Minibinder variants against a prolyl-tRNA synthetase associated domain

The target was a prolyl-tRNA synthetase associated domain-containing protein from Gammaproteobacteria.

Target sequence: MAHSDRPNPETVILENGDLAATAEQVIAAIEAQGMMHETQVHQPLYTVEEAKQVNYDKPGVHTKNLFLRNKKGRMFLLVVEQDQHINLKGLRDQLELTGGQLSFASTERLLTYLGVVPGSVSPLAVINDHSNKVQVYIEAALLEQEHIYLHPCRNTHTTRMRCDDLISLLDSWNHDVIRVDFR

Starting binder and first baseline: MHEVLDMTLEQLEEYIKNFEVLKADFEDAPTYLVRDKDGNLYMIYYNPFASQAYVEPFDEKDQ

Modelled complex:
């Protein structure tokens, strides 16, 4: 998909008719809970090589995010270490998921339920999932690290925050994270 | 073999011509069950967010 064909994130309308959260709104939610963060503003990042040009001097894990659905339409956001190998069939079996074969969700679902464009996907996007339609799964090994880098709904921003705070934040948005061991 | 191949949707449409397509699902992002010339089965899942095809071996017991 060419980057110029992507929807404008500032005009994305969620399932409930609201505008999708801005990066500023996500950051404000983090701060409102007294959580520490460091957020950098930069050019839009579309690739790993572009992301490497941003100065990330402090320790923290970098991830990739897979937005998946089953045949019954249930949606899953899988957050794993950037280089992790993912087998979708094995994932379904390991997690004892019902509802049929996993596959990648459409861009329409991404916009409607997570309010982000491709390239901006992160677990922080569940701030937009007001009906709790997306189940978040995070690789357990990531959560053994102290800090994580992720986008606050925009690929023009990168937030560094504590992993424990991320879990607490998602819980406050009614999203219980399920931890997954990959092997 | 588990592979992640960079390709656009148009390139995916050409790629699948190398296989016998046994089943396809287009409800969301495309997913195919295919057989190669040697009789091996694969699932091909298209990730539109990264323009990638995930190619995974398929065990006949899972059918």
């Amino acid at each position: 998909m060419a980057h110029s064909d992507r929807p404008n994130p500032e005009t994305v309308i969620l399932e409930n008719g609201d505008l999708a959260a801005t990066a500023e709104q996500v950051i404000a939610a983090i701060e409102a809970q007294g959580m520490m963060h460091e957020t950098q503003v930069h050019q839009p990042l579309y690739t790993v090589e572009e992301a490497k040009q941003v100065n990330y001097d402090k320790p923290g894990v970098h991830t990739k995010n897979l937005f998946l659905r089953n045949k019954k339409g249930r949606m899953f956001l899988l957050v794993v270490e950037q280089d992790q190998h993912i087998n979708l069939k094995g994932l379904r079996d390991q997690l004892e998921l019902t509802g049929g074969q996993l596959s990648f969700a459409s861009t329409e679902r991404l916009l409607t339920y997570l309010g982000v464009v491709p390239g901006s996907v992160s677990p922080l996007a569940v701030i937009n999932d007001h009906s709790n339609k997306v189940q978040v799964y995070i690789e357990a090994a990531l959560l053994e690290q102290e800090h994580i880098y992720l986008h606050p709904c925009r690929n023009t921003h990168t937030t560094r925050m504590r992993c424990d705070d991320l879990i607490s934040l998602l819980d406050s948005w009614n999203h219980d994270v399920i931890r997954v061991d990959f092997r | 073999m588990h592979e992640v191949l960079d390709m656009t949707l148009e390139q995916l449409e050409e790629y699948i011509k190398n296989f016998e397509v046994l089943k396809a699902d287009f409800e969301d992002a495309p997913t195919y069950l295919v057989r190669d010339k040697d009789g091996n089965l694969y699932m091909i899942y298209y990730n539109p967010f990264a323009s990638q095809a995930y190619v995974e071996p398929f065990d006949e017991k899972d059918q």

Every structure and outcome here came from a computer model, and none was measured in a lab.

Variant 1. His2→Asp was predicted to be helpful. From its loop near the binder's N-terminus, His2 had hydrogen-bonded to target Asn87. The aspartate kept that bond, added one to target His85 and rested against both residues. A compact hydrogen-bond acceptor appeared to suit this polar target loop, and the variant became the baseline.

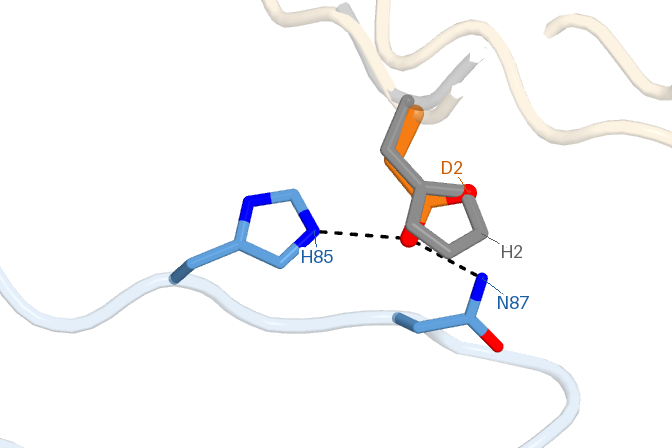
His2→Asp beside target His85 and Asn87, with the old side chain in gray, the new one in orange and target residues in blue. In every panel, a dashed line is a polar contact in that particular model; some don't hold up in repeat predictions, and the text doesn't count them.

Variant 2. Tyr46→Gln/Asn47→Gln was predicted to be very harmful. Both positions lay in the binder's fourth strand, where Tyr46 had grazed target Phe104 and Asn47 had packed against it. With the glutamines, the model could not place the binder reliably. Losing a ring or lengthening residue 47 may have disturbed the fit, but the effects could not be separated. The baseline stood.

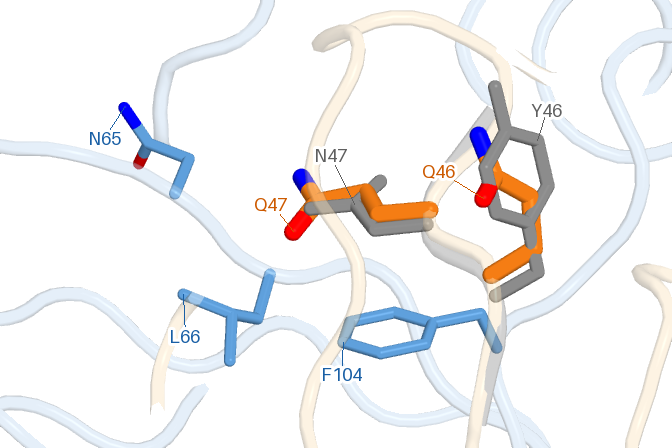
Tyr46→Gln/Asn47→Gln, shown with target Asn65, Leu66 and Phe104.

Variant 3. The prediction for Asp2→Gly was a harmful change. The aspartate's hydrogen bonds to target His85 and Asn87 gave way to a faint touch on His85, and binder Tyr45 lost a hydrogen bond to target Gln101. Glycine has no side chain to offer this loop, which probably explained the decline. Asp2 was kept.

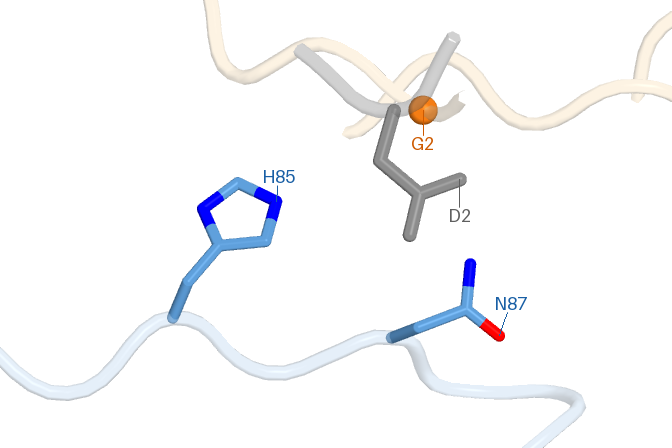
Asp2→Gly next to target His85 and Asn87.

Variant 4. Glu56→Met was also predicted to be harmful. Glu56, in the binder's fifth strand, had hydrogen-bonded to the backbone of target Leu88 and Lys89. Methionine packed against those residues and Arg92 but could not replace the carboxylate's bonds, and binder Asp2 lost its hydrogen bonds too. A new salt bridge from binder Glu27 to target Lys71 did not compensate. The site seemed to need polar bonding more than nonpolar contact, and Glu56 stayed.

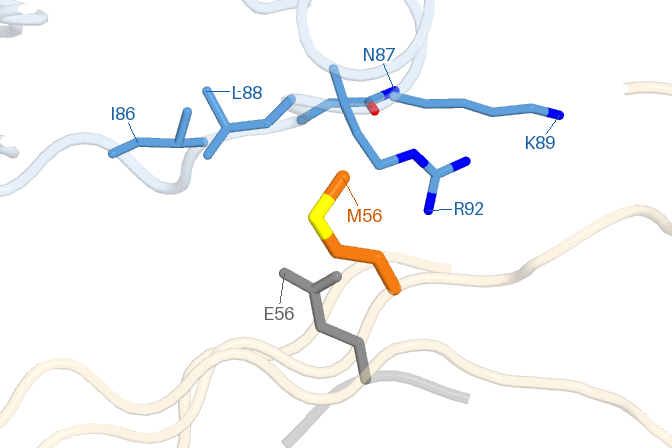
Glu56→Met among target Ile86, Asn87, Leu88, Lys89 and Arg92.

Variant 5. For Asp25→Trp, the model predicted a strongly harmful effect. Asp25, in the binder's second strand, had formed a salt bridge with target Lys71. Tryptophan lay against target Gln101 instead, while binder Tyr45 lost its packing there. A bulky neutral ring was probably a poor exchange for an acid near basic target residues, and the mutation was dropped.

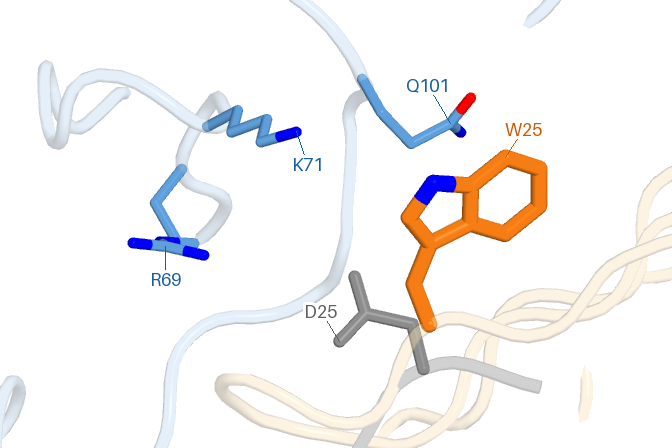
Asp25→Trp with target Arg69, Lys71 and Gln101.

Variant 6. Ala29→Val was predicted to be severely harmful. This binder loop residue had packed on target Phe104, close enough for their backbones to hydrogen-bond. Valine left no dependable binding arrangement to inspect. Its branched side chain may have been too large for so close an approach, and the baseline kept alanine.

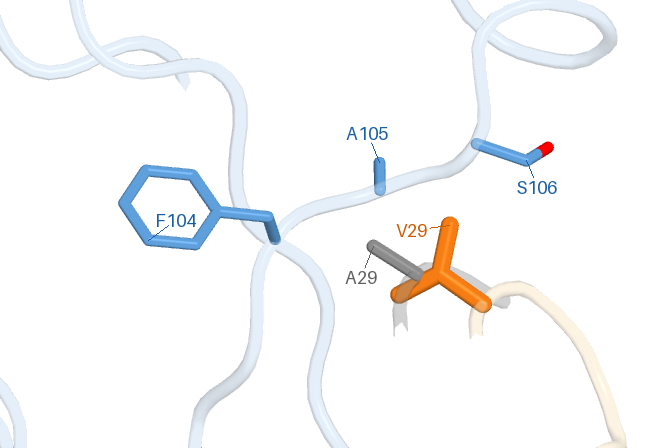
Ala29→Val near target Phe104, Ala105 and Ser106.

Variant 7. Together, Phe26→Leu/Tyr45→Phe were predicted to be helpful. Binder loop position 26 had no lasting target contact before or after. In the fourth strand, Phe45 gave up the tyrosine's hydrogen bond to target Gln101, kept its packing on Leu88, Gln101, Ser103 and Phe104, and also reached Lys89. Binder Met43 and Phe58 now packed on that lysine, and the backbone of binder Pro57 hydrogen-bonded to it.

In exchange, binder Asp28 and Ala29 lost hydrogen bonds to the target backbone, and binder Tyr54 left target Leu66. Removing the hydroxyl may have let the binder settle toward Lys89, although neither mutation was tested alone. Both entered the baseline.

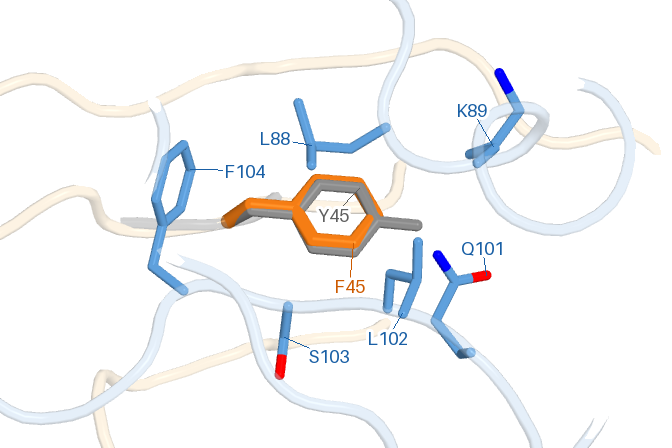
Tyr45→Phe against target Leu88, Lys89, Gln101, Leu102, Ser103 and Phe104.

Variant 8. Glu56→Thr was predicted to be highly harmful. In this baseline, the glutamate hydrogen-bonded to target Asn87 and the backbone of Leu88 and Lys89, and formed a salt bridge with Lys89. Threonine merely packed on the lysine. Binder Asp62 picked up a salt bridge to it, but binder Pro57 lost its backbone bond. Threonine presumably lacked both the reach and the charge for this site, so Glu56 remained.

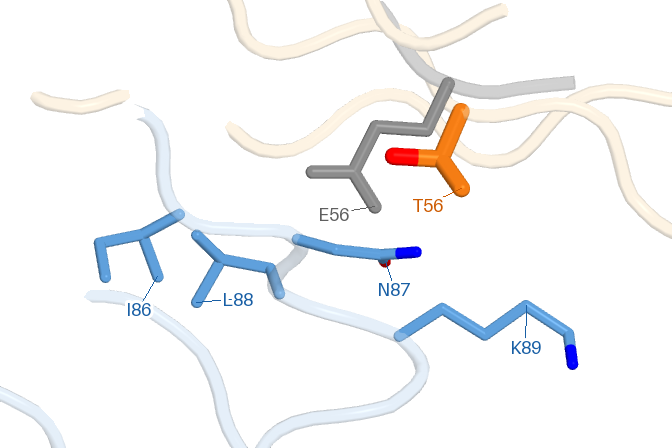
Glu56→Thr beside target Ile86, Asn87, Leu88 and Lys89.

Variant 9. A very harmful effect was predicted for Ala29→Asn/Glu56→Asp. The binder shifted on the target. Asn29 kept the alanine's packing on target Phe104 and added hydrogen bonds along Ser103 to Ala105. Asp56, however, abandoned Asn87, Leu88 and Lys89 for a salt bridge with target Arg92, and binder Asp2 lost its hydrogen bonds. The shorter acid may have been unable to reach the glutamate's site, or the larger residue 29 may have moved the binder. Neither was kept.

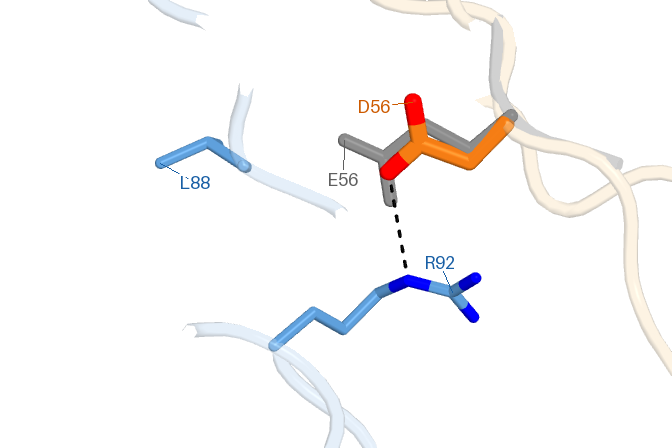
Glu56→Asp with target Leu88 and Arg92, the old binder laid onto the new pose.

Variant 10. Phe45→Ile was predicted to be strongly harmful. Isoleucine still packed on target Leu88, Ser103 and Phe104 but missed Lys89 and Gln101. Binder Met43 also came away from Lys89, and binder Glu56 lost its bond to target Asn87. Gains elsewhere, including the restored backbone bond at binder Ala29, were not enough. The patch seemed to need the span of a flat ring as well as hydrophobicity, and Phe45 was retained.

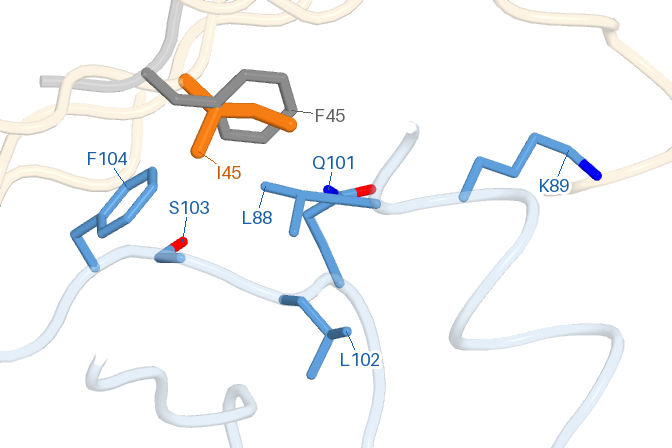
Phe45→Ile facing target Leu88, Lys89, Gln101, Leu102, Ser103 and Phe104.

Variant 11. The model rated Asp28→Tyr as very harmful. From its binder loop, Asp28 had formed salt bridges with target Arg69 and Arg109 and a hydrogen bond with Ser106. Tyrosine packed on all three and hydrogen-bonded to Arg109, but made no salt bridge. The arginines probably favored a negative charge that the ring could not supply. The baseline was unchanged.

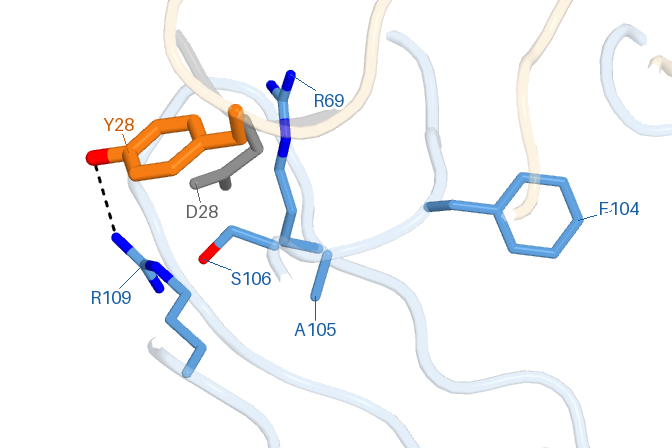
Asp28→Tyr with target Arg69, Phe104, Ala105, Ser106 and Arg109.

Variant 12. Asp28→Glu/Pro48→Ala was predicted to be harmful. Glutamate kept the salt bridge to target Arg109 and bonded to the backbone of Ser106, but lost the bridge to Arg69. Binder loop position 48 made only glancing contact with either residue, while neighboring Phe49 lost its packing on target Ala105. The longer acid may have fitted less well between the arginines, though removing the proline could also have loosened its loop. Both mutations were discarded.

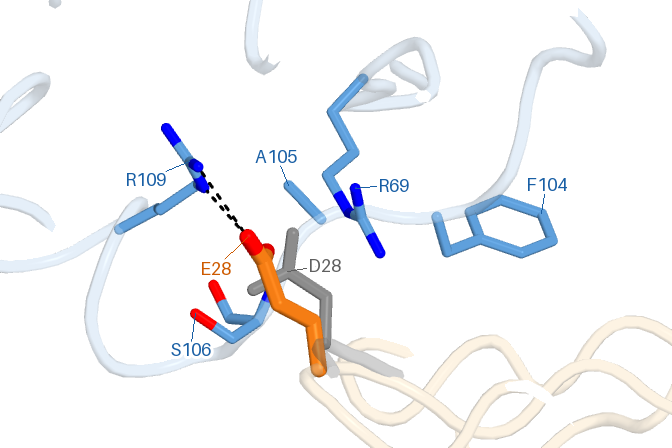
Asp28→Glu near target Arg69, Phe104, Ala105, Ser106 and Arg109.

Variant 13. With Asp28→His/Phe45→Lys, the predicted effect was severely harmful. No reliable complex emerged. The pair removed the acid facing target Arg69 and Arg109 and put a positive charge where the ring had packed on target Leu88, Lys89 and Phe104. Either change could plausibly have disrupted the interface, and neither was carried forward.

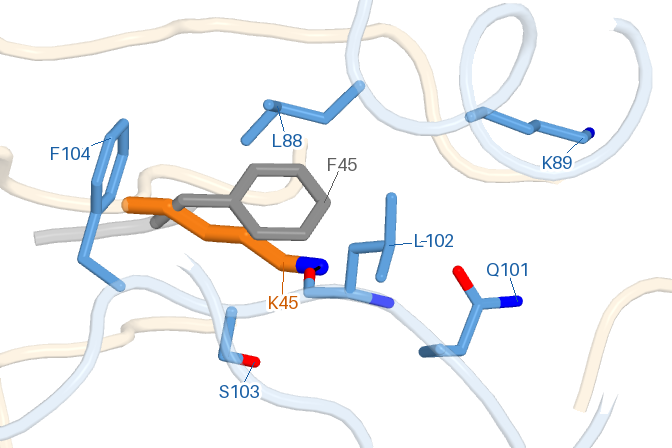
Phe45→Lys beside target Leu88, Lys89, Gln101, Leu102, Ser103 and Phe104.

Variant 14. Phe49→Asn was predicted to be helpful. The ring in this binder loop had spread across target Phe67, Ala105, Ser106, Thr107, Leu110 and Pro118. Asparagine kept only the packing on Leu110, but hydrogen-bonded to Thr107 and the backbone of Ala105. Binder Asp28 regained its bond to the backbone of target Ser106, and binder Pro48 packed on that serine. A small polar side chain apparently let the loops meet more closely and satisfy their polar groups. This became the baseline.

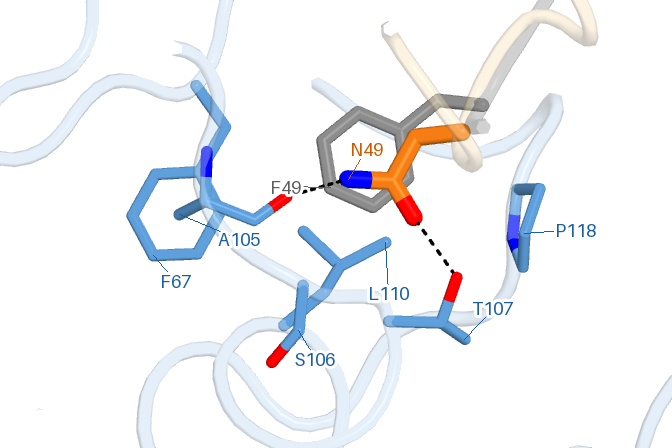
Phe49→Asn among target Phe67, Ala105, Ser106, Thr107, Leu110 and Pro118.

Variant 15. Tyr46→Phe was predicted to be harmless, with no real gain. Either ring in the binder's fourth strand only brushed target Phe104, suggesting that the hydroxyl contributed little to the interface. The baseline kept Tyr46.

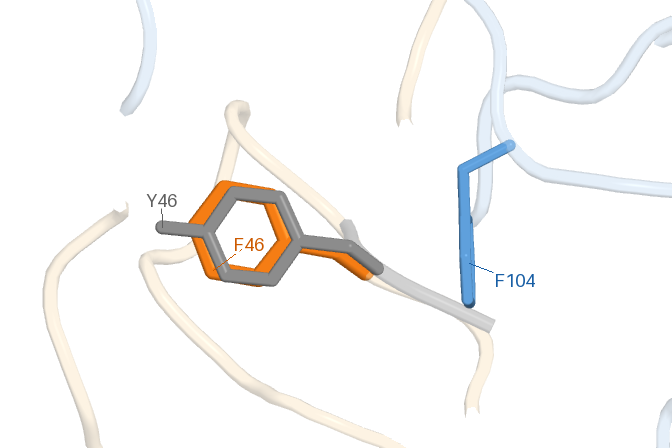
Tyr46→Phe next to target Phe104.

Variant 16. The combination Asp2→Phe/Tyr54→Ile was predicted to be highly harmful. Phe2 packed on target His85 but lost the aspartate's hydrogen bonds to His85 and Asn87. In the binder's fifth strand, Ile54 kept the tyrosine's contact with target Phe104 but no longer reached Leu88. Binder Glu56 also lost its bond to Asn87. Lost polar bonding and reduced packing could each have contributed, and the pair was dropped.

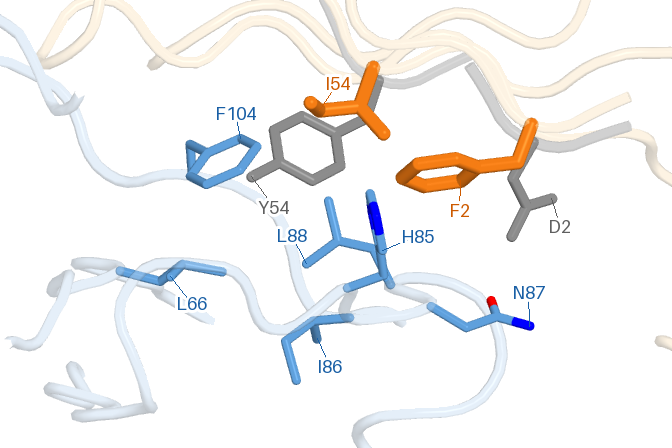
Asp2→Phe/Tyr54→Ile with target Leu66, His85, Ile86, Asn87, Leu88 and Phe104.

Variant 17. Asn47→Asp made essentially no difference and was predicted to be harmless. Both side chains packed on target Phe104 from the binder's fourth strand. Their similar shape seemed to matter more than their difference in charge. Asn47 stayed in the baseline.

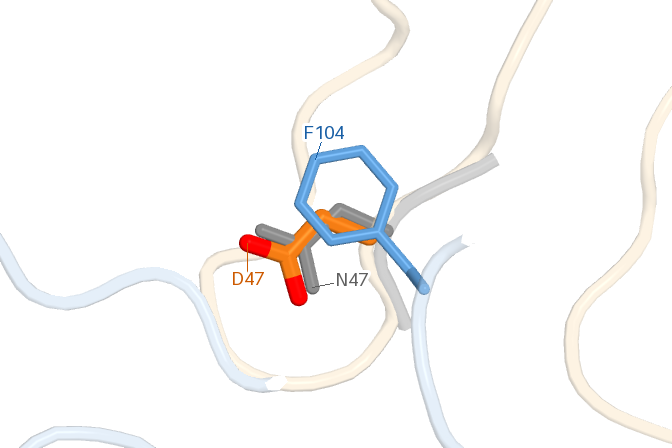
Asn47→Asp against target Phe104.

Variant 18. Asp28→Thr/Ser51→Gly was predicted to be harmful. Threonine retained only packing on target Arg69, losing the salt bridges to Arg69 and Arg109 and the hydrogen bonds to Ser106. Ser51, in the binder's fifth strand, had just skimmed target Met1, and glycine made no persistent contact. The missing carboxylate was the likelier cause, although glycine may also have loosened the strand. Neither mutation was adopted.

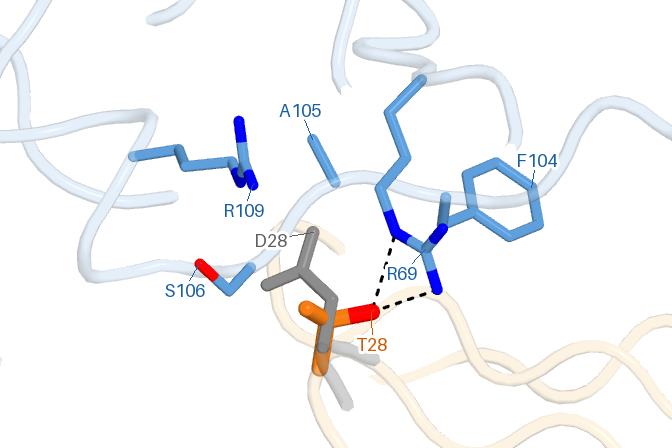
Asp28→Thr with target Arg69, Phe104, Ala105, Ser106 and Arg109.

The best design was variant 14, carrying His2→Asp/Phe26→Leu/Tyr45→Phe/Phe49→Asn. It was predicted to be far better than the starting binder, and its interface was modelled with confidence.

Final binder: MDEVLDMTLEQLEEYIKNFEVLKADLEDAPTYLVRDKDGNLYMIFYNPNASQAYVEPFDEKDQ

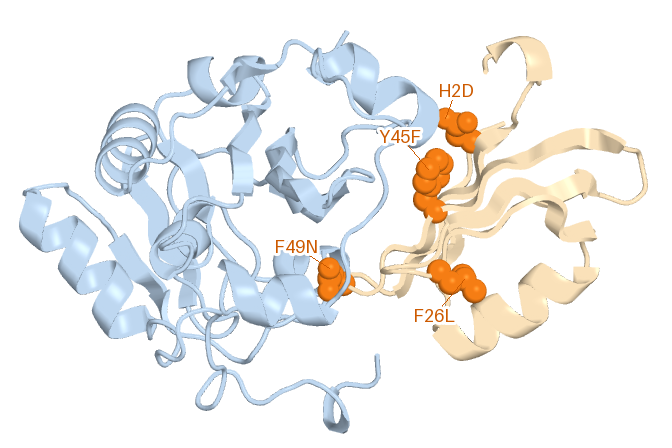
The whole final complex, with the target in pale blue, the binder in pale orange and side chains that differ from the start as orange spheres.

For this target, the predictions favored well-placed acids around an aromatic center. Binder Asp28 engaged target Arg69, Arg109 and Ser106, and every variant that replaced it fared worse, even the one with glutamate. Binder Asp25 also paired with Arg69 in the final model. Position 56 favored glutamate, long enough to reach target Asn87, Leu88 and Lys89, while position 2 favored aspartate against target His85 and Asn87.

At the center, the predictions favored rings at binder positions 45 and 54 over target Leu88 and Phe104, with a small alanine at 29 beside Phe104. The evidence for Tyr54 came only from a paired change. Position 49 did better with asparagine bonding to target Ala105 and Thr107 than with a broadly packed phenylalanine. Positions 46 and 47 tolerated replacements of similar shape.

The changes to avoid, by these predictions, were neutralizing or resizing the key acids, enlarging residue 29, and giving up the central rings.